A binding site made mostly of β-strands poses a chemical problem: its greasy side chains lie among charged ones, along backbone that offers hydrogen bonds. A binder has to cover the nonpolar surface without leaving buried polar groups unpaired. The target here was an FeS cluster biogenesis domain-containing protein from a Thermoprotei archaeon, and the binder was a helical minibinder of 87 residues. Nothing was measured experimentally, so all structures and effects on binding are computational predictions.

Target sequence: MKVEASREFLEELAKRNVKAVRVRLVEEVHEWTMCCAGDACVVVPKVVVEEGAGERLRFQVDGLEVYVSDEVASRAEGVIKLVVERGELRVIGVRLEAAYDVKSAYRQELPQWS

Starting binder: GLSIKEIEIIIAEGFKKVSRKEIEEFARFVVEIVREEDVSKKELRNMLERAFKMLAKEVKSEEEKMELKHAFLEFIAQVFLFYLNPQ

Structure prediction before any mutation:
Amino acid sequence: MKVEASREFLEELAKRNVKAVRVRLVEEVHEWTMCCAGDACVVVPKVVVEEGAGERLRFQVDGLEVYVSDEVASRAEGVIKLVVERGELRVIGVRLEAAYDVKSAYRQELPQWS
Amino acid sequence: GLSIKEIEIIIAEGFKKVSRKEIEEFARFVVEIVREEDVSKKELRNMLERAFKMLAKEVKSEEEKMELKHAFLEFIAQVFLFYLNPQ
């Protein structure tokens, strides 16, 4: 796996005086009311770029340290590229799938099991 | 540019014409439009909800409504996937 960054990305981080970023996977849960109250959830993964170190895999890109989580690396399609889109730090090159589940809100309320 | 209402109509009328296997491609098309028109995530959510309501009005049976719901949820999932993660 390789890590690249656009010129715009590197320039943005230089403006912020940021020397390290981390790339990780988070999930957004969206509750939807389609016919009646709250009966579906859409679970969408999002690859986020955060300032600072903290993930296991380390890369160097033109003086910037880039840390990548195992979850992101396992889903990478050869090269991931750090970009700026609409003023936000974004990542391309990661294979992602979203899901939906009817009544998945019940699972969020279930007791923890050991 | 396109107005929020015009995009909403494009989504609803376009969705009527796509098969389940075409949902991913249509979702990409919708995301291209909403990014071009600088539609926020909140506006996109509201727009999708209204488009579903338009579609649901044309469906009479509970079975057809459930089929529409599943297809549209898959579509919503794809739209947000592409909206949150650029290509």

Each design changed the binder and was compared with the parent sequence, meaning the best one found up to that point.

## Design 1: Three helix charges and a loop

The changes were Arg35Lys in helix 2, Lys41Arg and Arg45Asp in helix 3, and Asn85Met in the C-terminal loop. Arg35 and Lys41 had formed salt bridges with target Glu85 and Glu28, respectively. Arg45 had hydrogen-bonded to the backbone of target Glu31, and Asn85 to that of target Pro45 and Val47.

A large reduction in affinity was expected. No reliable binding pose emerged. Losing side chains able to donate those backbone hydrogen bonds may have mattered, but no change was isolated.

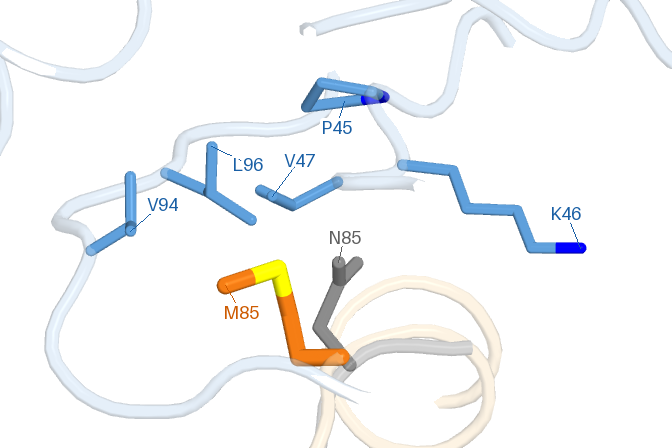
Asn85Met is laid onto the parent's pose near target Pro45, Val47 and Leu96, with the old side chain gray, the new one orange and the target blue. The close-ups each come from a single predicted structure, whose polar contacts are dashed; the discussion ignores those that don't recur across predictions.

## Design 2: Position 73

Leu73Gln altered a helix 4 residue that had packed against target Met34, Ala40 and Tyr100.

This was expected to reduce affinity. The glutamine only grazed those residues, and binder His70 lost its side-chain hold on target Tyr100. A polar amide probably suited this greasy patch poorly.

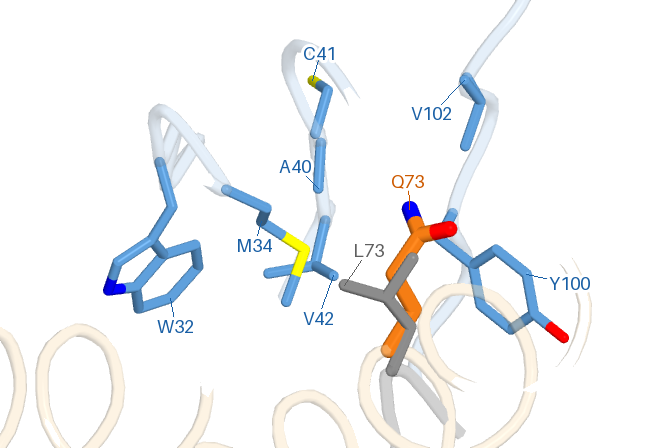
Leu73Gln is shown among target Met34, Ala40 and Tyr100.

## Design 3: Helix 4 and two loops

Val39Trp, Phe72Leu, Phe80Val and Asn85Leu came together. Val39, in a loop, had no steady contact, and Phe72 had brushed target Met34. Phe80 had covered target His30, Trp32 and Val44, while Asn85 supplied its backbone hydrogen bonds.

Affinity was expected to fall sharply. The complex could not be modelled with confidence. Shrinking Phe80 and removing the Asn85 amide were both plausible causes.

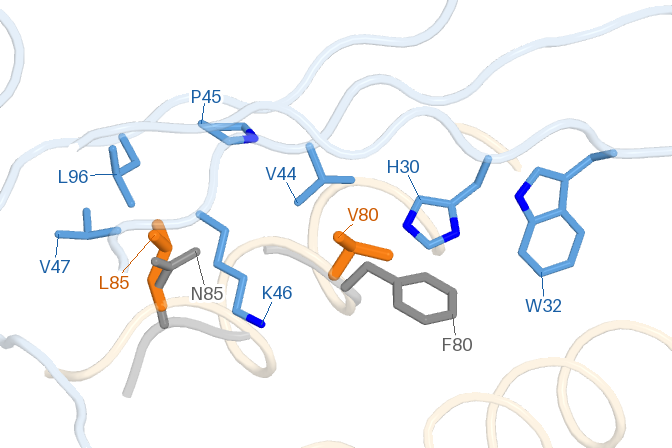
Phe80Val and Asn85Leu are laid onto the parent's pose near target His30, Trp32, Val44 and Pro45.

## Design 4: Positions 20 and 39

Arg20Thr, in helix 2, was paired with Val39Leu. Arg20 had just reached target Tyr100, and Val39 had no lasting partner.

Expected affinity stayed about level, and the parent sequence was retained. Neither new residue engaged the target steadily, suggesting that both lay outside the working interface.

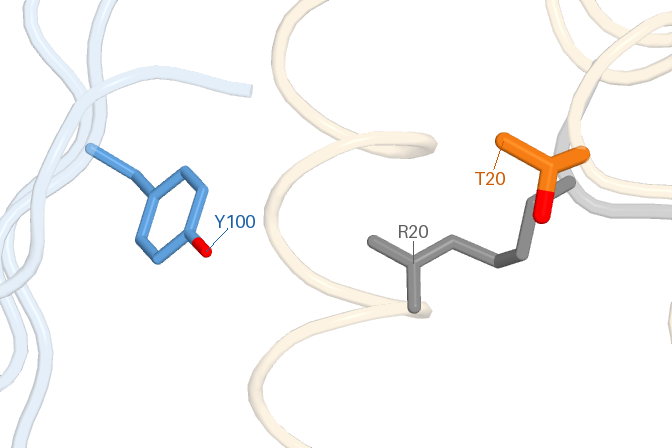
Arg20Thr is shown with target Tyr100.

## Design 5: Positions 52 and 74

Phe52Trp in helix 3 accompanied Glu74Gln in helix 4. Phe52 had rested on target Met34 and Cys35, and Glu74 on target Tyr100.

The pair was expected to enhance affinity, and this became the parent sequence. Trp52 kept the old packing, reached target Ala37 and hydrogen-bonded to the backbone of target Cys35, while Gln74 only skimmed Tyr100. An indole offers a broader surface than a phenyl ring, plus an NH donor. That made Trp52 the likelier contributor, although this design did not separate the two.

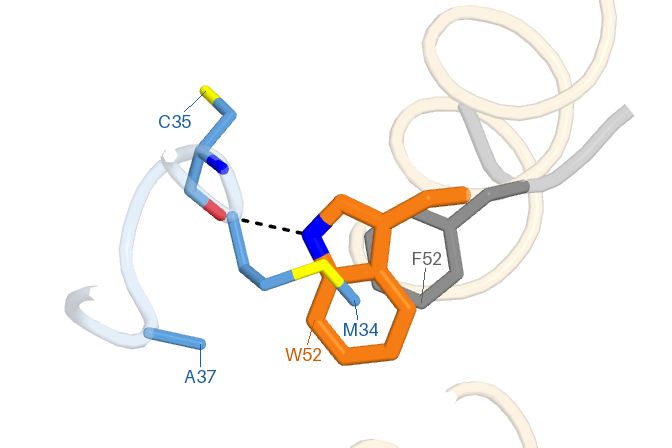
Phe52Trp is shown beside target Met34, Cys35 and Ala37.

## Design 6: Position 86

Pro86Ala changed a C-terminal loop residue that had lain against target Glu85 and Arg90.

Enhanced affinity was expected, so the alanine was carried forward. It packed only on target Arg90, and the contacts did not readily explain the gain. A like-charge approach between binder Arg35 and target Arg90 disappeared, but it was present again in later parents.

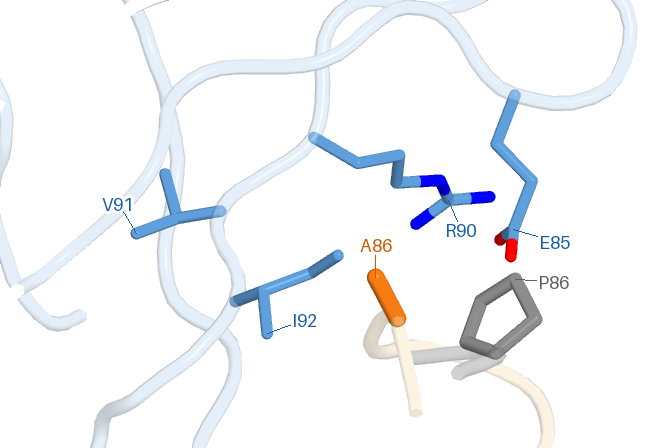
Pro86Ala is shown near target Glu85 and Arg90.

## Design 7: Positions 84 and 86

Leu84Met and Ala86Met lengthened two side chains around the end of helix 4. Leu84 had packed on target Val44 and Lys46, with its backbone hydrogen-bonded to target Arg90. Ala86 had leaned on that same arginine.

Together they were expected to reduce affinity. Met84 kept its contacts and added target Glu28, but Met86 left Arg90 and hardly touched target Glu85. Binder Asp38 also lost a salt bridge to target Arg86. The longer chain may have fitted poorly at position 86, though either change could have been responsible.

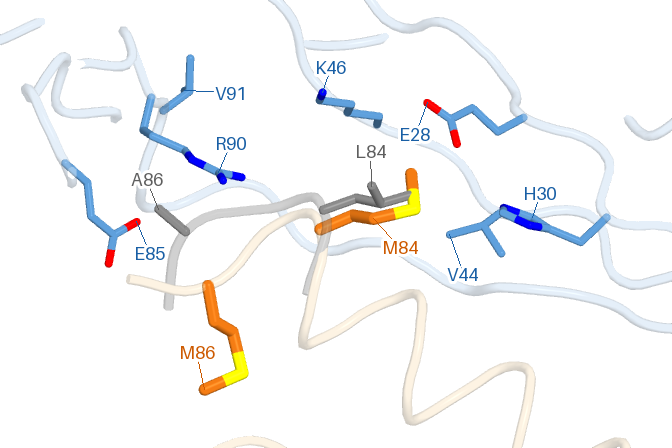
Leu84Met and Ala86Met are shown with target Glu28, Val44, Lys46, Glu85 and Arg90.

## Design 8: Position 45 and the C-terminal end

The changes were Arg45Asn, Leu81Val, Asn85Phe and Ala86Phe. Arg45 had contacted target Glu31 and Trp32, and Leu81 in helix 4 had nestled among target Val44, Pro45 and Leu96 to Ala98. Asn85 had bonded to the target backbone, and Ala86 had touched target Arg90.

The expected loss of affinity was large, and no trustworthy pose was found. Every design replacing Asn85 had now ended this way, which suggested a role for its amide, but other changes had always come with it.

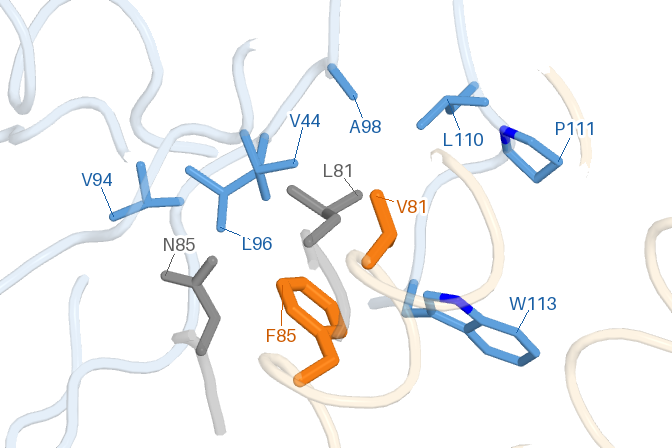
Asn85Phe and Leu81Val are shown with target Val44, Val94, Leu96 and Ala98.

## Design 9: Helices 3 and 4

Glu49Tyr and Ala56Val in helix 3 joined Lys65Arg and Lys69Leu in helix 4. Glu49 had packed on target Trp32, while Ala56 had no stable contact. Lys65 had hydrogen-bonded to the backbone of target Cys36. Lys69 had packed on target Met34 and Ala37 and bonded to the backbone of target Ala37 and Asp39.

This combination was expected to enhance affinity and became the parent sequence. Tyr49 and Val56 touched the target only lightly, and Arg65 kept the Cys36 bond. Leu69 gave up the hydrogen bonds but extended its packing to target Val102. Removing a charge from nonpolar surroundings may have helped, though credit belonged to the set as a whole.

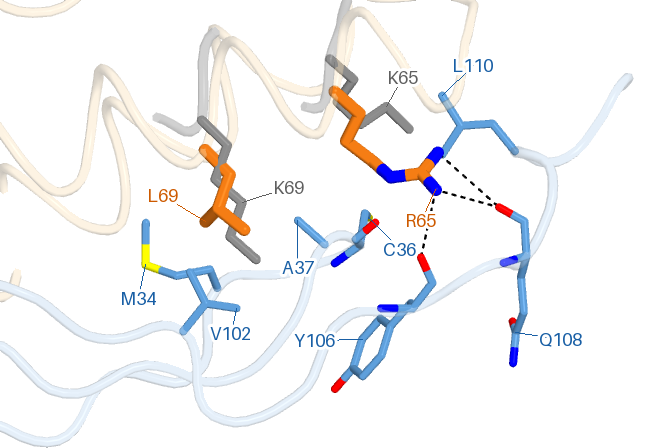
Lys69Leu and Lys65Arg are shown with target Met34, Cys36, Ala37 and Val102.

## Design 10: Position 65

Arg65Lys reversed one of those changes. The arginine had packed on target Cys36 and Ala37 and bonded to the Cys36 backbone.

Little change in affinity was expected, and the parent kept its arginine. Lysine made the same contacts, so either long, basic side chain apparently served.

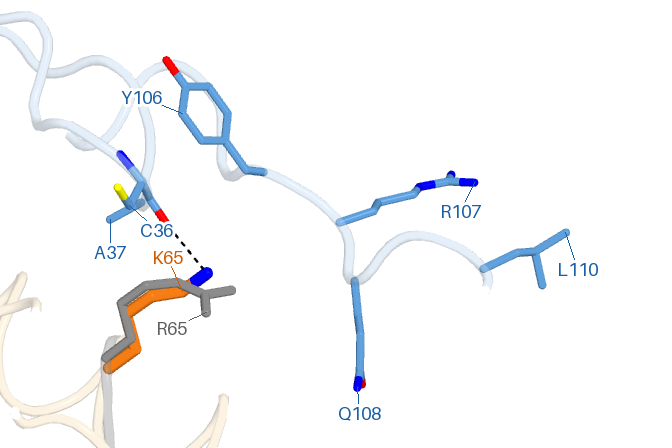
Arg65Lys is shown next to target Cys36 and Ala37.

## Design 11: Position 59

Val59Asp put a charge into the loop between helices 3 and 4, where valine had no persistent target contact.

The change was expected to leave affinity much as it was, and was not adopted. Aspartate found no partner either, and was probably tolerated because it lay away from the target.

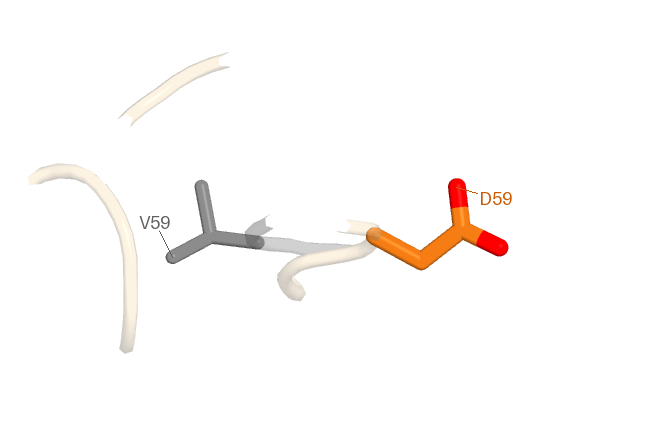
Val59Asp is shown with no target residue close enough to be drawn.

## Design 12: Position 52

Trp52Phe restored the starting residue. The tryptophan had packed on target Met34 and Ala37 and bonded to the backbone of target Cys35.

This single change was expected to reduce affinity greatly. Phenylalanine packed on target Trp32 and Met34, but lost both Ala37 and the hydrogen bond. The result isolated the value of Trp52, probably a combination of its reach and its indole NH.

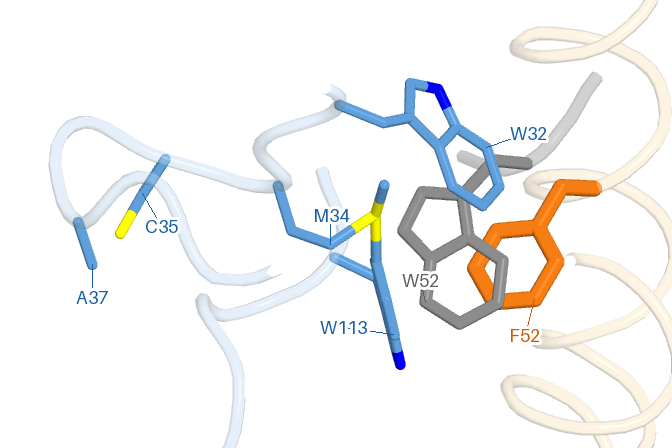
Trp52Phe is shown with target Trp32, Met34, Cys35 and Ala37.

## Design 13: Position 69

Leu69Ile exchanged one isomer for another. Leucine had contacted target Met34, Ala37 and Val102.

A steep drop in affinity was expected. Isoleucine held only Ala37, and binder Arg65, Met66 and Phe72 also lost packing. Shape seemed to matter as well as hydrophobicity: isoleucine branches closer to the backbone and presumably could not fill the same space.

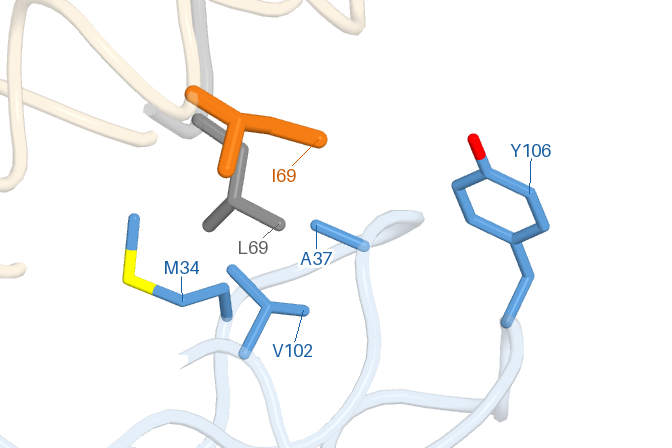
Leu69Ile is shown among target Met34, Ala37 and Val102.

## Design 14: Positions 45 and 84

Arg45Lys was combined with Leu84Val. Arg45 had bonded to the target's Glu31 backbone and packed on its Trp32, while Leu84 had covered target Val44 and Lys46.

The expectation was reduced affinity. Lys45 reproduced the arginine's contacts, whereas Val84 no longer reached Val44. The shorter side chain was therefore the likelier cause, though it was not tested alone.

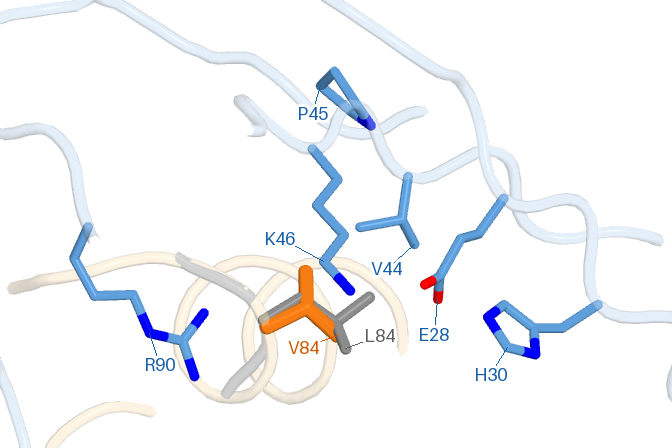
Leu84Val is shown near target Val44, Lys46 and Arg90.

## Design 15: Positions 35 and 73

Arg35Tyr came with Leu73Val. Arg35 had paired with target Glu85 while lying close to the positive charges of target Arg86 and Arg90. Leu73 had packed on target Met34, Ala40 and Tyr100.

These changes were expected to lower affinity. Tyr35 bonded through its backbone to target Arg86 but gave up the salt bridge. Val73 traded Met34 for target Val102, and binder His70 lost its hydrogen bonds to Tyr100. Either change could have outweighed the relief from charge repulsion.

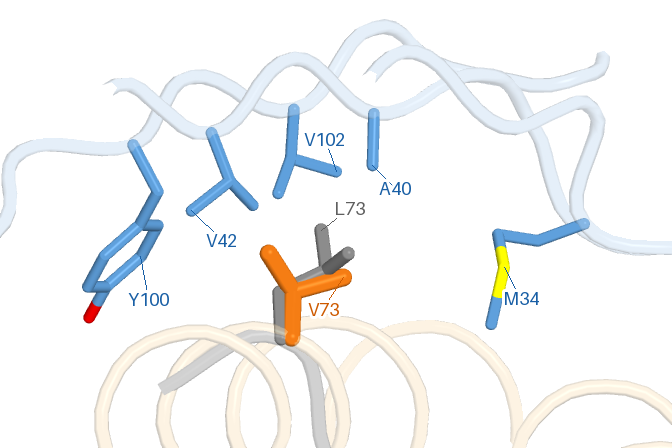
Leu73Val is shown with target Met34, Ala40, Tyr100 and Val102.

## Design 16: Positions 35, 52, 84 and 86

The changes were Arg35Leu, Trp52Phe, Leu84Asn and Ala86Pro. Arg35 had paired with target Glu85, and Trp52 had engaged target Met34, Cys35 and Ala37. Leu84 had packed on target Val44 and Lys46, and Ala86 on target Arg90.

Affinity was expected to be greatly reduced. Leu35 lacked the salt bridge, Phe52 retained only Met34, and Pro86 still touched Arg90. Asn84 gained a hydrogen bond to target Glu28 but lost Val44. Trp52Phe had been very costly by itself, so the share of the other changes was unclear.

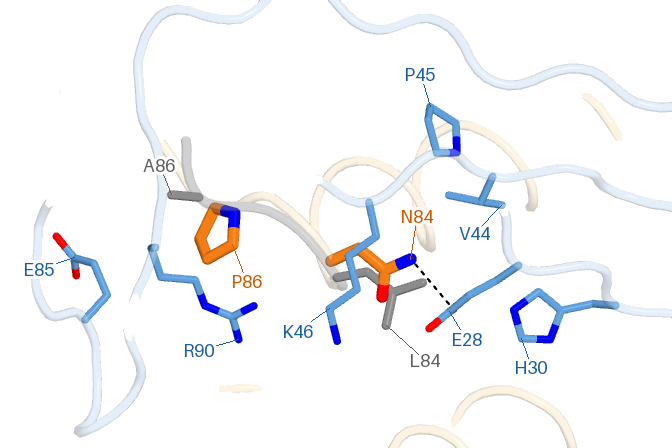
Leu84Asn and Ala86Pro are shown with target Glu28, Val44, Lys46 and Arg90.

## Design 17: Position 81

Leu81Phe enlarged a residue seated among target Val44, Pro45, Leu96 and Ala98.

The change was expected to reduce affinity severely. The ring lost Ala98, binder Leu84 and Asn85 lost packing, and the salt bridge from binder Arg35 to target Glu85 broke. The bulkier ring probably displaced this end of the binder.

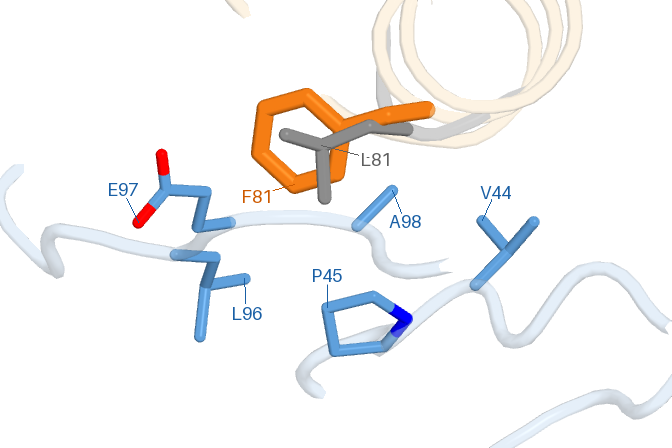
Leu81Phe is shown among target Val44, Pro45, Leu96 and Ala98.

## Design 18: Position 41

Lys41Arg altered the binder's salt-bridge partner for target Glu28.

No appreciable shift in affinity was expected, and lysine stayed. Arginine preserved the bridge and added a hydrogen bond to target His30. The positive charge seemed sufficient, so an extra contact did not guarantee a predicted gain.

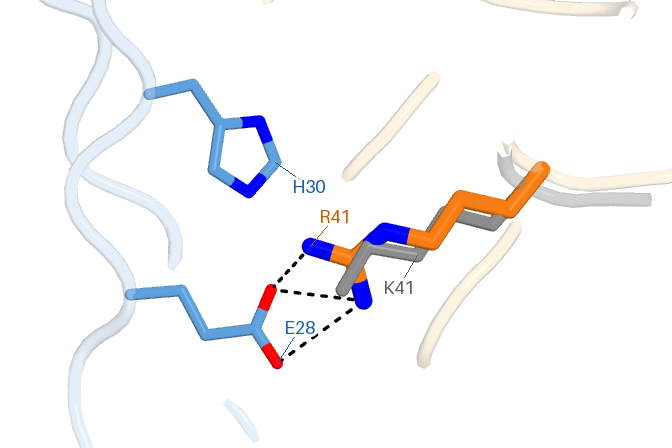
Lys41Arg is shown with target Glu28 and His30.

## Design 19: Positions 49 and 65

Tyr49Glu and Arg65Lys restored two starting residues. Tyr49 had skimmed target Trp32, Thr33 and Cys35, and Arg65 had held target Cys36 and Ala37.

Expected affinity was essentially unchanged, so the parent sequence stood. Glu49 packed on Trp32, and Lys65 matched the arginine's contacts. By inference, the gain in design 9 came mainly from Lys69Leu, Ala56Val or both.

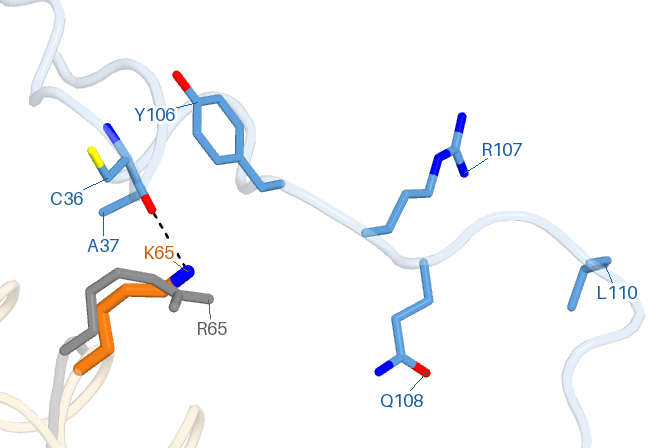
Arg65Lys is shown beside target Cys36 and Ala37.

## What the predictions favored

Design 9 was the best overall, with a confidently modelled interface and a large expected gain in affinity over the start. It carried Glu49Tyr, Phe52Trp, Ala56Val, Lys65Arg, Lys69Leu, Glu74Gln and Pro86Ala.

Final binder: GLSIKEIEIIIAEGFKKVSRKEIEEFARFVVEIVREEDVSKKELRNMLYRAWKMLVKEVKSEEERMELLHAFLQFIAQVFLFYLNAQ

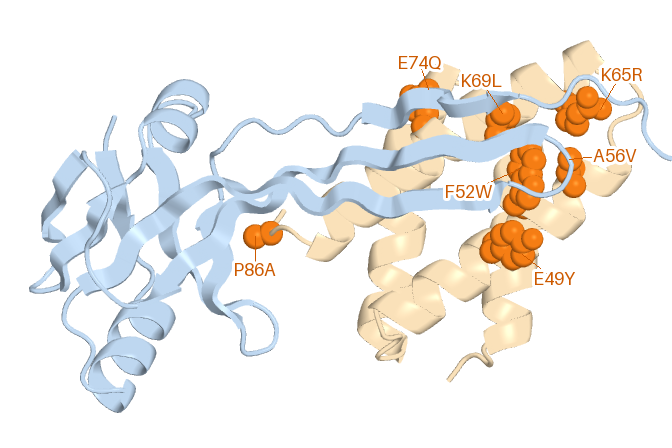
The whole final complex is shown with the target pale blue, the binder pale orange and the side chains that differ from the start as orange spheres.

The predictions favored closely fitted nonpolar side chains. Around target Met34, that meant binder Trp52, which also bonded to the target's Cys35 backbone, with leucines at binder positions 69 and 73. Around target Val44, it meant binder Leu81, with less direct evidence for Phe80 and Leu84. Alanine was preferred to proline at binder position 86.

Polar groups completed the modelled interface. Lysine or arginine served at binder position 41, opposite target Glu28, and at position 65, against the target's Cys36 backbone. Binder Arg35, Arg45, His70 and Asn85 made salt bridges or hydrogen bonds that seemed worth preserving, although none was changed alone. Binder positions 20, 39, 49 and 59 tolerated the alternatives tried.

The changes to avoid, according to the predictions, were phenylalanine at binder position 52 or 81, isoleucine at 69 and glutamine at 73. This target appeared to want side chains of the right size and branching on its greasy patches, with hydrogen-bond donors placed where its backbone was exposed.